Client: I have an antibody Fv designed against an aminotransferase from Roseateles.

The target: MNSVSTPTAAAAIIDVRQIPPSQRHGLIFQHFESLPIGAWFDLHSDHEPLPLKQQFQALWPGQFDWEVLEGGPQQWRLRIGRRPAGKSCCGCCGGAAN

The starting design: VH: QVQLQESGPGLVKPSETLSLTCTVSGFPVEYHWWHWVRQAPGKGLEWLGVIMYRGKTKYNTPFTSRLTISVDTSKNQFSLKLSSVTAADTAVYYCARFESEDGHHWGQGTLVTVSS VL: EIVLTQSPDFQSVTPKEKVTITCRASQSVGTFFHWYQQKPDQSPKLLIKHASTLESGIPSRFSGSGSGTDFTLTINSLEAEDAATYYCQQDLNNRATFGQGTKLEIK

How does it sit?

Consultant: Every structure and outcome here is a computational estimate, not a measurement. Numbering runs sequentially along each chain.

The Fv covers a mostly helical patch. VH Trp33 and Tyr53 rest against target Phe29 and Leu59, while VH Tyr53 and Arg54 make polar contacts with target Glu33. VH Phe27, Glu101 and Asp102 gather around target Pro21 to Arg24, and VL meets target Leu50, Pro51 and Gln54.

Client: What consequence do tyrosine in place of VH Phe27 and valine in place of VH Tyr53 have?

Consultant: Predicted binding becomes weaker. Phe27 lies against target Ser22 and Gln23; Tyr53 touches target Phe29, Leu59 and Trp60 and hydrogen-bonds to Glu33. The variant cannot be placed reliably, so its contacts are unknown, and this step cannot separate the mutations.

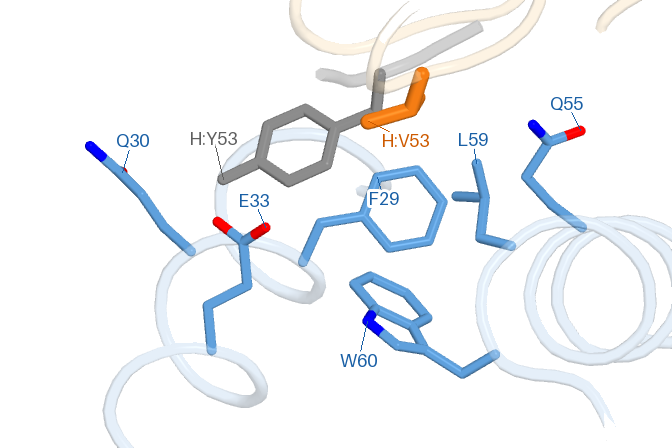
Valine in place of VH Tyr53, with the old side chain gray, the new one orange, and target residues including Phe29, Glu33 and Leu59 blue. Dashes in these pictures mark polar contacts in a single prediction; a bond that most other predictions lack is treated as absent in the text.

Client: Is binding lost with phenylalanine in place of VL Asn94?

Consultant: Yes, it is predicted to decline. Asn94 rests against target Gln54, whose polar amide may suit a bulky ring poorly, but there is no dependable pose to confirm that. The starting design stays.

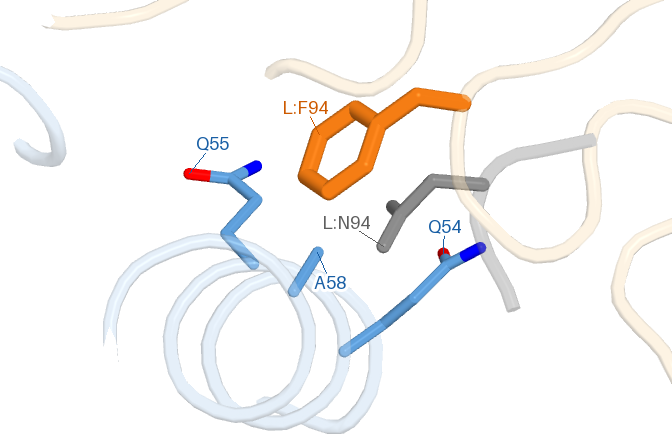
Phenylalanine in place of VL Asn94, with target Gln54, Gln55 and Ala58.

Client: Does lysine in place of VH Tyr59 push affinity up or down?

Consultant: Up, in the prediction, making this the best design so far. Neither residue steadily touches the target. Elsewhere, VL Phe32 replaces VL His50 against target Pro51, and VH Lys56 stops packing against target Leu59. These shifts don't clearly explain the gain.

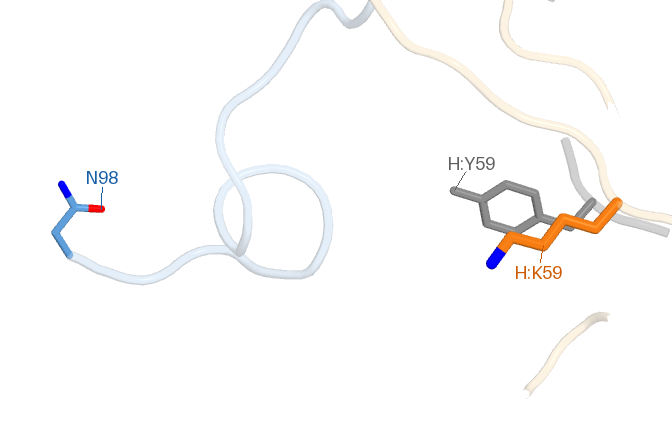
Lysine in place of VH Tyr59, with target Asn98.

Client: With lysine in place of VL Leu92, how well does it bind?

Consultant: About as well as before, by the prediction, so leucine stays. Either side chain only grazes target Gln54, and VL His50 regains target Pro51 without evident benefit.

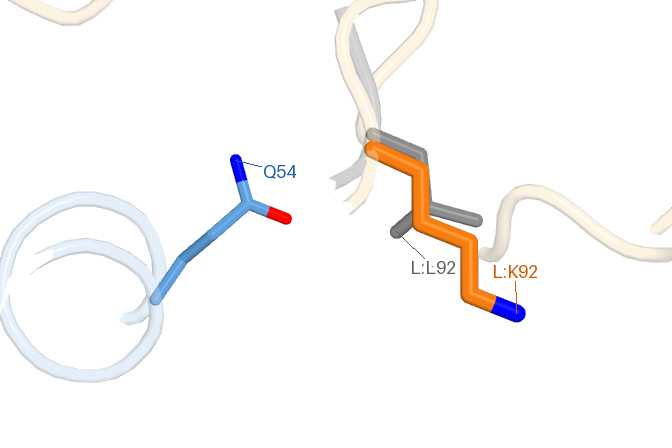
Lysine in place of VL Leu92, with target Gln54.

Client: What does phenylalanine in place of VH Trp33 do?

Consultant: Predicted binding becomes much stronger, and the mutation is carried forward. Both rings, in CDR-H1, contact target Phe29, Gln55 and Leu59. The smaller one may fit this largely hydrophobic spot more comfortably, even though VH His32 loses a hydrogen bond to the backbone of target Ser22.

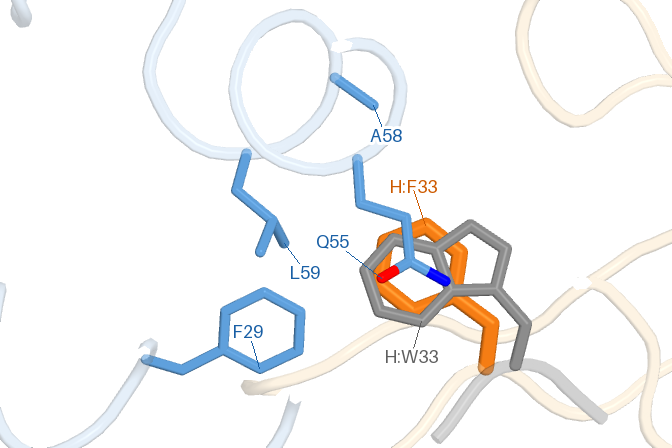
Phenylalanine in place of VH Trp33, with target Phe29, Gln55 and Leu59.

Client: Is binding lost with valine in place of VH Tyr53 on its own?

Consultant: Yes, modelled binding declines. Valine keeps this CDR-H2 position against target Phe29 and Leu59, but gives up Trp60 and the hydrogen bond to Glu33. Tyrosine's reach and hydroxyl both seem useful.

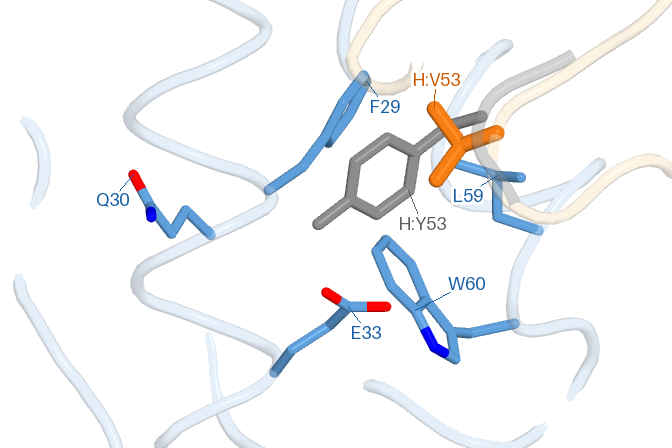
Valine in place of VH Tyr53, with target Phe29, Glu33, Leu59 and Trp60.

Client: Which way does aspartate in place of VH Glu99 move affinity?

Consultant: Far down, as computed. Glu99, in CDR-H3, hydrogen-bonds to target Gln54 and Gln55, whereas aspartate merely brushes target Pro21 and His25. It has the same charge but is one carbon shorter, probably too short for those bonds. New contacts from VH Lys56 and Ser100 don't compensate.

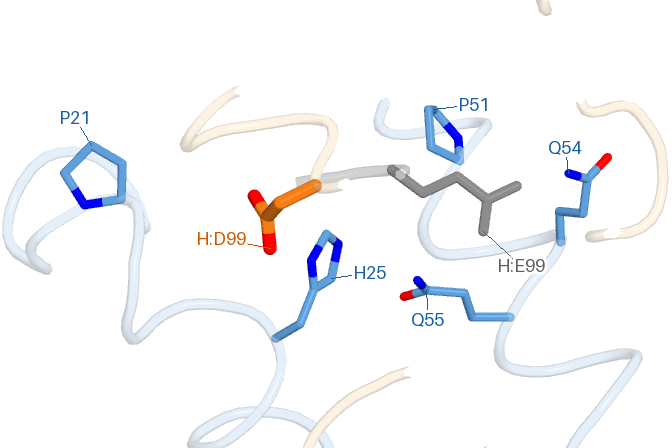
Aspartate in place of VH Glu99, with target Pro21, His25, Gln54 and Gln55.

Client: How well does it bind with threonine in place of VH Glu99?

Consultant: Much less well than the best design so far, the prediction says. Threonine also misses both glutamines and only skims target His25, again suggesting that reach matters. Glutamate stays.

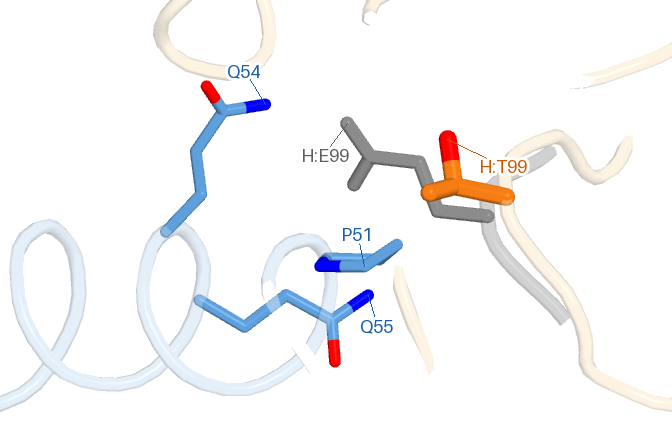
Threonine in place of VH Glu99, with target Pro51, Gln54 and Gln55.

Client: What follows from isoleucine in place of VH Met52 and asparagine in place of VH Arg97?

Consultant: Predicted binding becomes much weaker. Isoleucine settles against target Leu59, which methionine hardly reaches, while asparagine loses arginine's faint contact with target Ser22. VH Glu99 now bonds to target Gln55 through backbone instead, and hydrogen bonds from VH Lys56 to target Ala58 and VL Asn93 to target Gln54 disappear. The loops may be shifting, but neither mutation can be singled out.

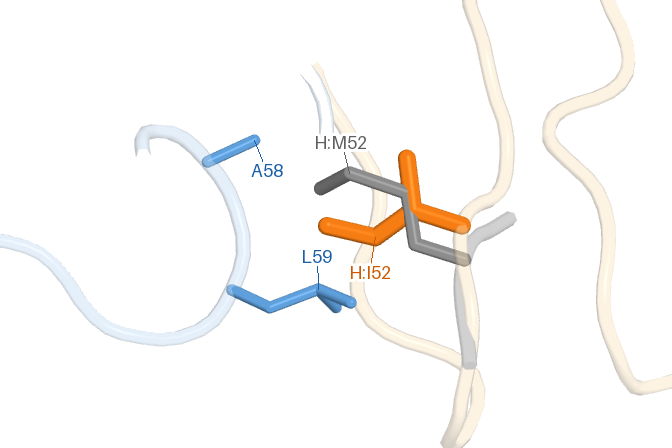
Isoleucine in place of VH Met52, with target Ala58 and Leu59.

Client: Is binding lost with glycine in place of VH Asp102?

Consultant: Yes, a steep decline is predicted. Aspartate lies against target Pro21 and Ser22, which glycine scarcely touches, and VH Glu99 loses its bond to target Gln55. Glycine's flexibility may unsettle CDR-H3.

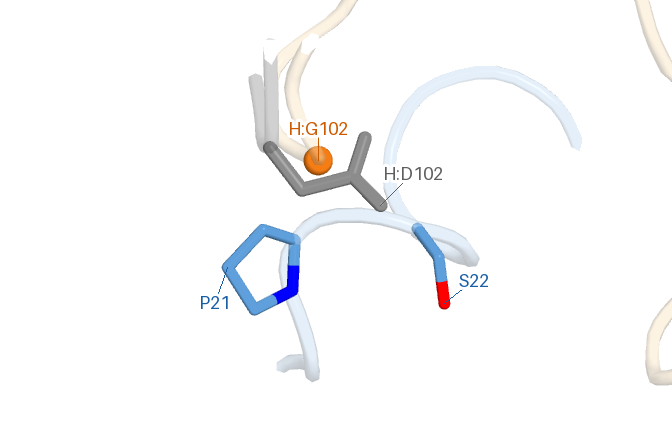
Glycine in place of VH Asp102, with target Pro21 and Ser22.

Client: Does aspartate in place of VH Tyr53 raise or lower affinity?

Consultant: It lowers predicted affinity greatly. Of tyrosine's partners, only target Leu59 remains, and VH Glu99 again loses its bond to target Gln55. A negative charge near target Glu33 and hydrophobic side chains could explain why this fares worse than valine.

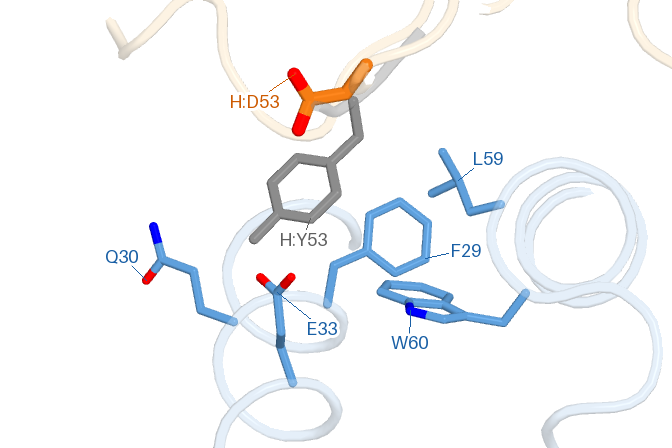
Aspartate in place of VH Tyr53, with target Phe29, Glu33, Leu59 and Trp60.

Client: With threonine in place of VH Met52, how well does it bind?

Consultant: About as well as before, as modelled, so methionine stays. Threonine and VH Arg54 gain packing against target Leu59, and VH Tyr31 against target Phe29, but VH Tyr53 leaves target Trp60. The changes may cancel out.

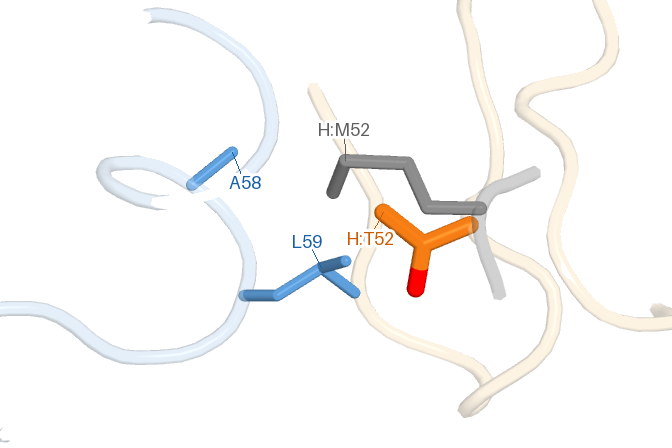
Threonine in place of VH Met52, with target Ala58 and Leu59.

Client: What is the effect of leucine in place of VH Phe27 and arginine in place of VH Ser100?

Consultant: Binding is expected to weaken, so neither is kept. Leucine holds target Ser22 but loses Gln23. Where serine grazes target Pro21 and Ser22, arginine hydrogen-bonds to target His47 and meets Pro51. The cost could lie in the missing ring, the added bulk and charge, or both.

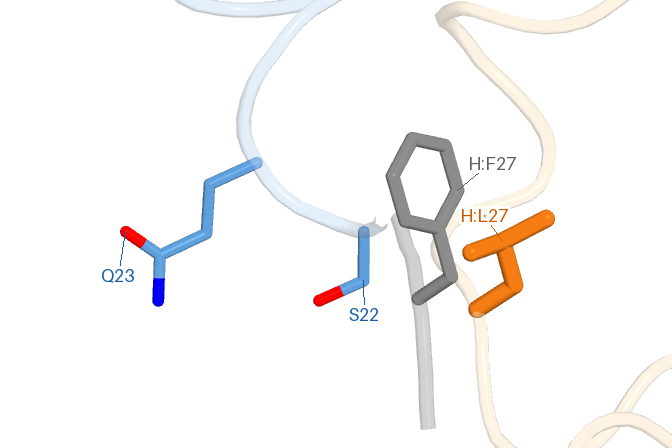
Leucine in place of VH Phe27, with target Ser22 and Gln23.

Client: Is binding lost with serine in place of VL Thr31 and valine in place of VL Ala96?

Consultant: No, predicted binding improves, and this becomes the best design so far. Neither old residue steadily contacts the target, nor does valine, and serine just brushes target Leu50. However, VH Lys56 gains a hydrogen bond to the backbone of target Leu59, and VH Glu101 meets target Pro51. The benefit looks indirect and can only be credited to the pair.

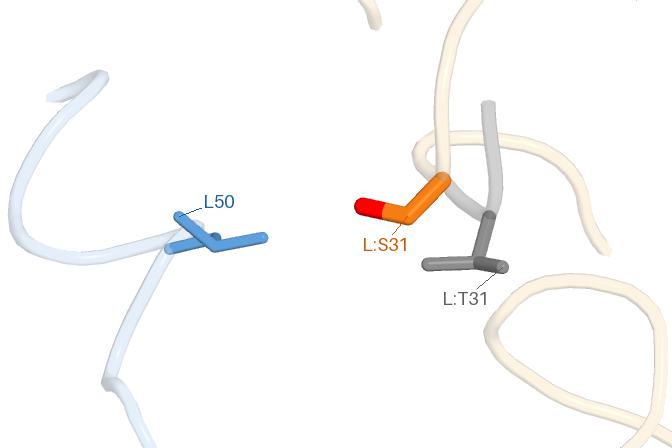
Serine in place of VL Thr31, with target Leu50.

Client: Does lysine in place of VH Ser100 push affinity up or down?

Consultant: Neither, by the prediction, so serine stays. Serine lightly touches target Pro51, and lysine finds no steady partner. VH Asp102 gains a salt bridge to target Arg24, perhaps offsetting VH Glu101's lost bond to target His47 and lost contact with Pro51.

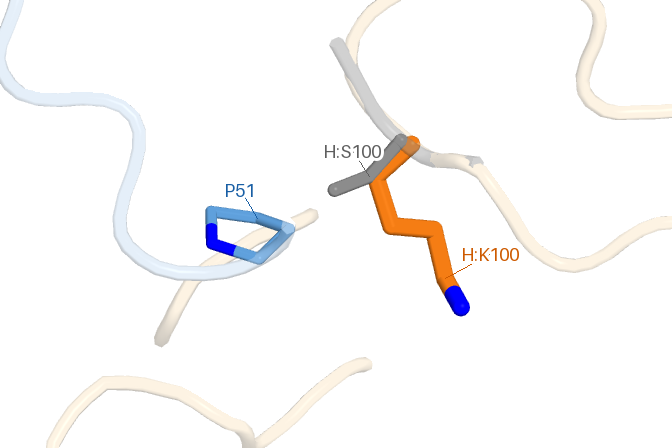
Lysine in place of VH Ser100, with target Pro51.

Client: How well does it bind with leucine in place of VH Phe33 and tryptophan in place of VH Glu101?

Consultant: Far less well, as predicted. Leucine keeps target Gln55 but loses Leu59. Tryptophan retains glutamate's bond to target His47, adds one to Ser45, and trades Pro51 for a broad patch including Arg24, His25 and Ile28. Meanwhile, VH Lys56 loses its bonds to the target backbone, and VH Glu99 its bond to target Gln55. The large ring may displace the loops, though leucine could equally be responsible.

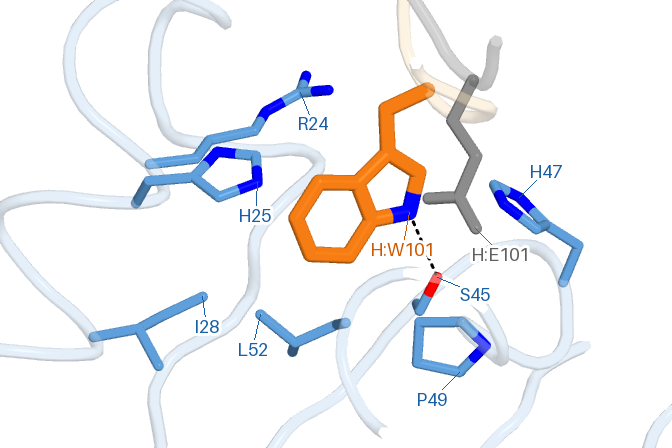
Tryptophan in place of VH Glu101, with target Arg24, His25, Ile28, Ser45 and His47.

Client: Which design is best overall?

Consultant: The one with lysine in place of VH Tyr59, phenylalanine in place of VH Trp33, serine in place of VL Thr31 and valine in place of VL Ala96. It is predicted to bind far better than the start, with a confidently modelled interface.

Its sequence: VH: QVQLQESGPGLVKPSETLSLTCTVSGFPVEYHFWHWVRQAPGKGLEWLGVIMYRGKTKKNTPFTSRLTISVDTSKNQFSLKLSSVTAADTAVYYCARFESEDGHHWGQGTLVTVSS VL: EIVLTQSPDFQSVTPKEKVTITCRASQSVGSFFHWYQQKPDQSPKLLIKHASTLESGIPSRFSGSGSGTDFTLTINSLEAEDAATYYCQQDLNNRVTFGQGTKLEIK

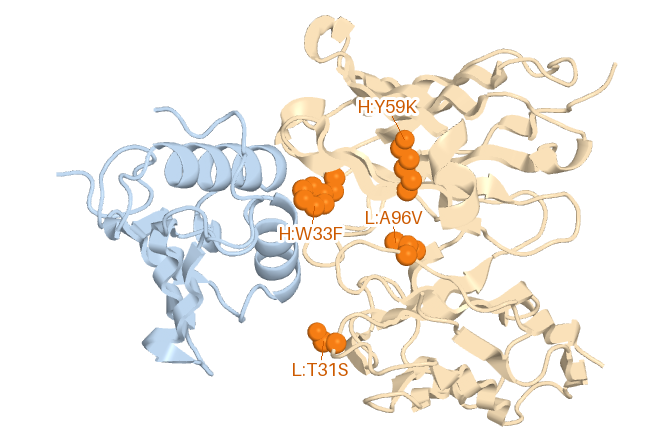
The whole final complex, with the target pale blue, the binder pale orange, and side chains that differ from the start as orange spheres.

Client: So what does this target want from a binder?

Consultant: The predictions favor aromatic rings around target Phe29 and Leu59: a compact phenylalanine at VH 33, and a tyrosine at VH 53 that reaches target Glu33 alongside VH Arg54. They favor glutamate at VH 99, whose usual hydrogen bond to target Gln55 is lost in every large decline, and aspartate over glycine at VH 102.

Around these, VH Lys56 bonds to the backbone of target Ala58 and Leu59, and VH Glu101 to target His47. VL Phe32 covers target Leu50 and Pro51, while the backbones of VL Asp91 and Asn93 hold target Gln54.

The predictions argue against shortening VH Glu99, putting a small or acidic residue at VH 53, or gaining contact area at the expense of established hydrogen bonds. They also suggest exploring positions just outside the interface, where mutations can help while hardly touching the target.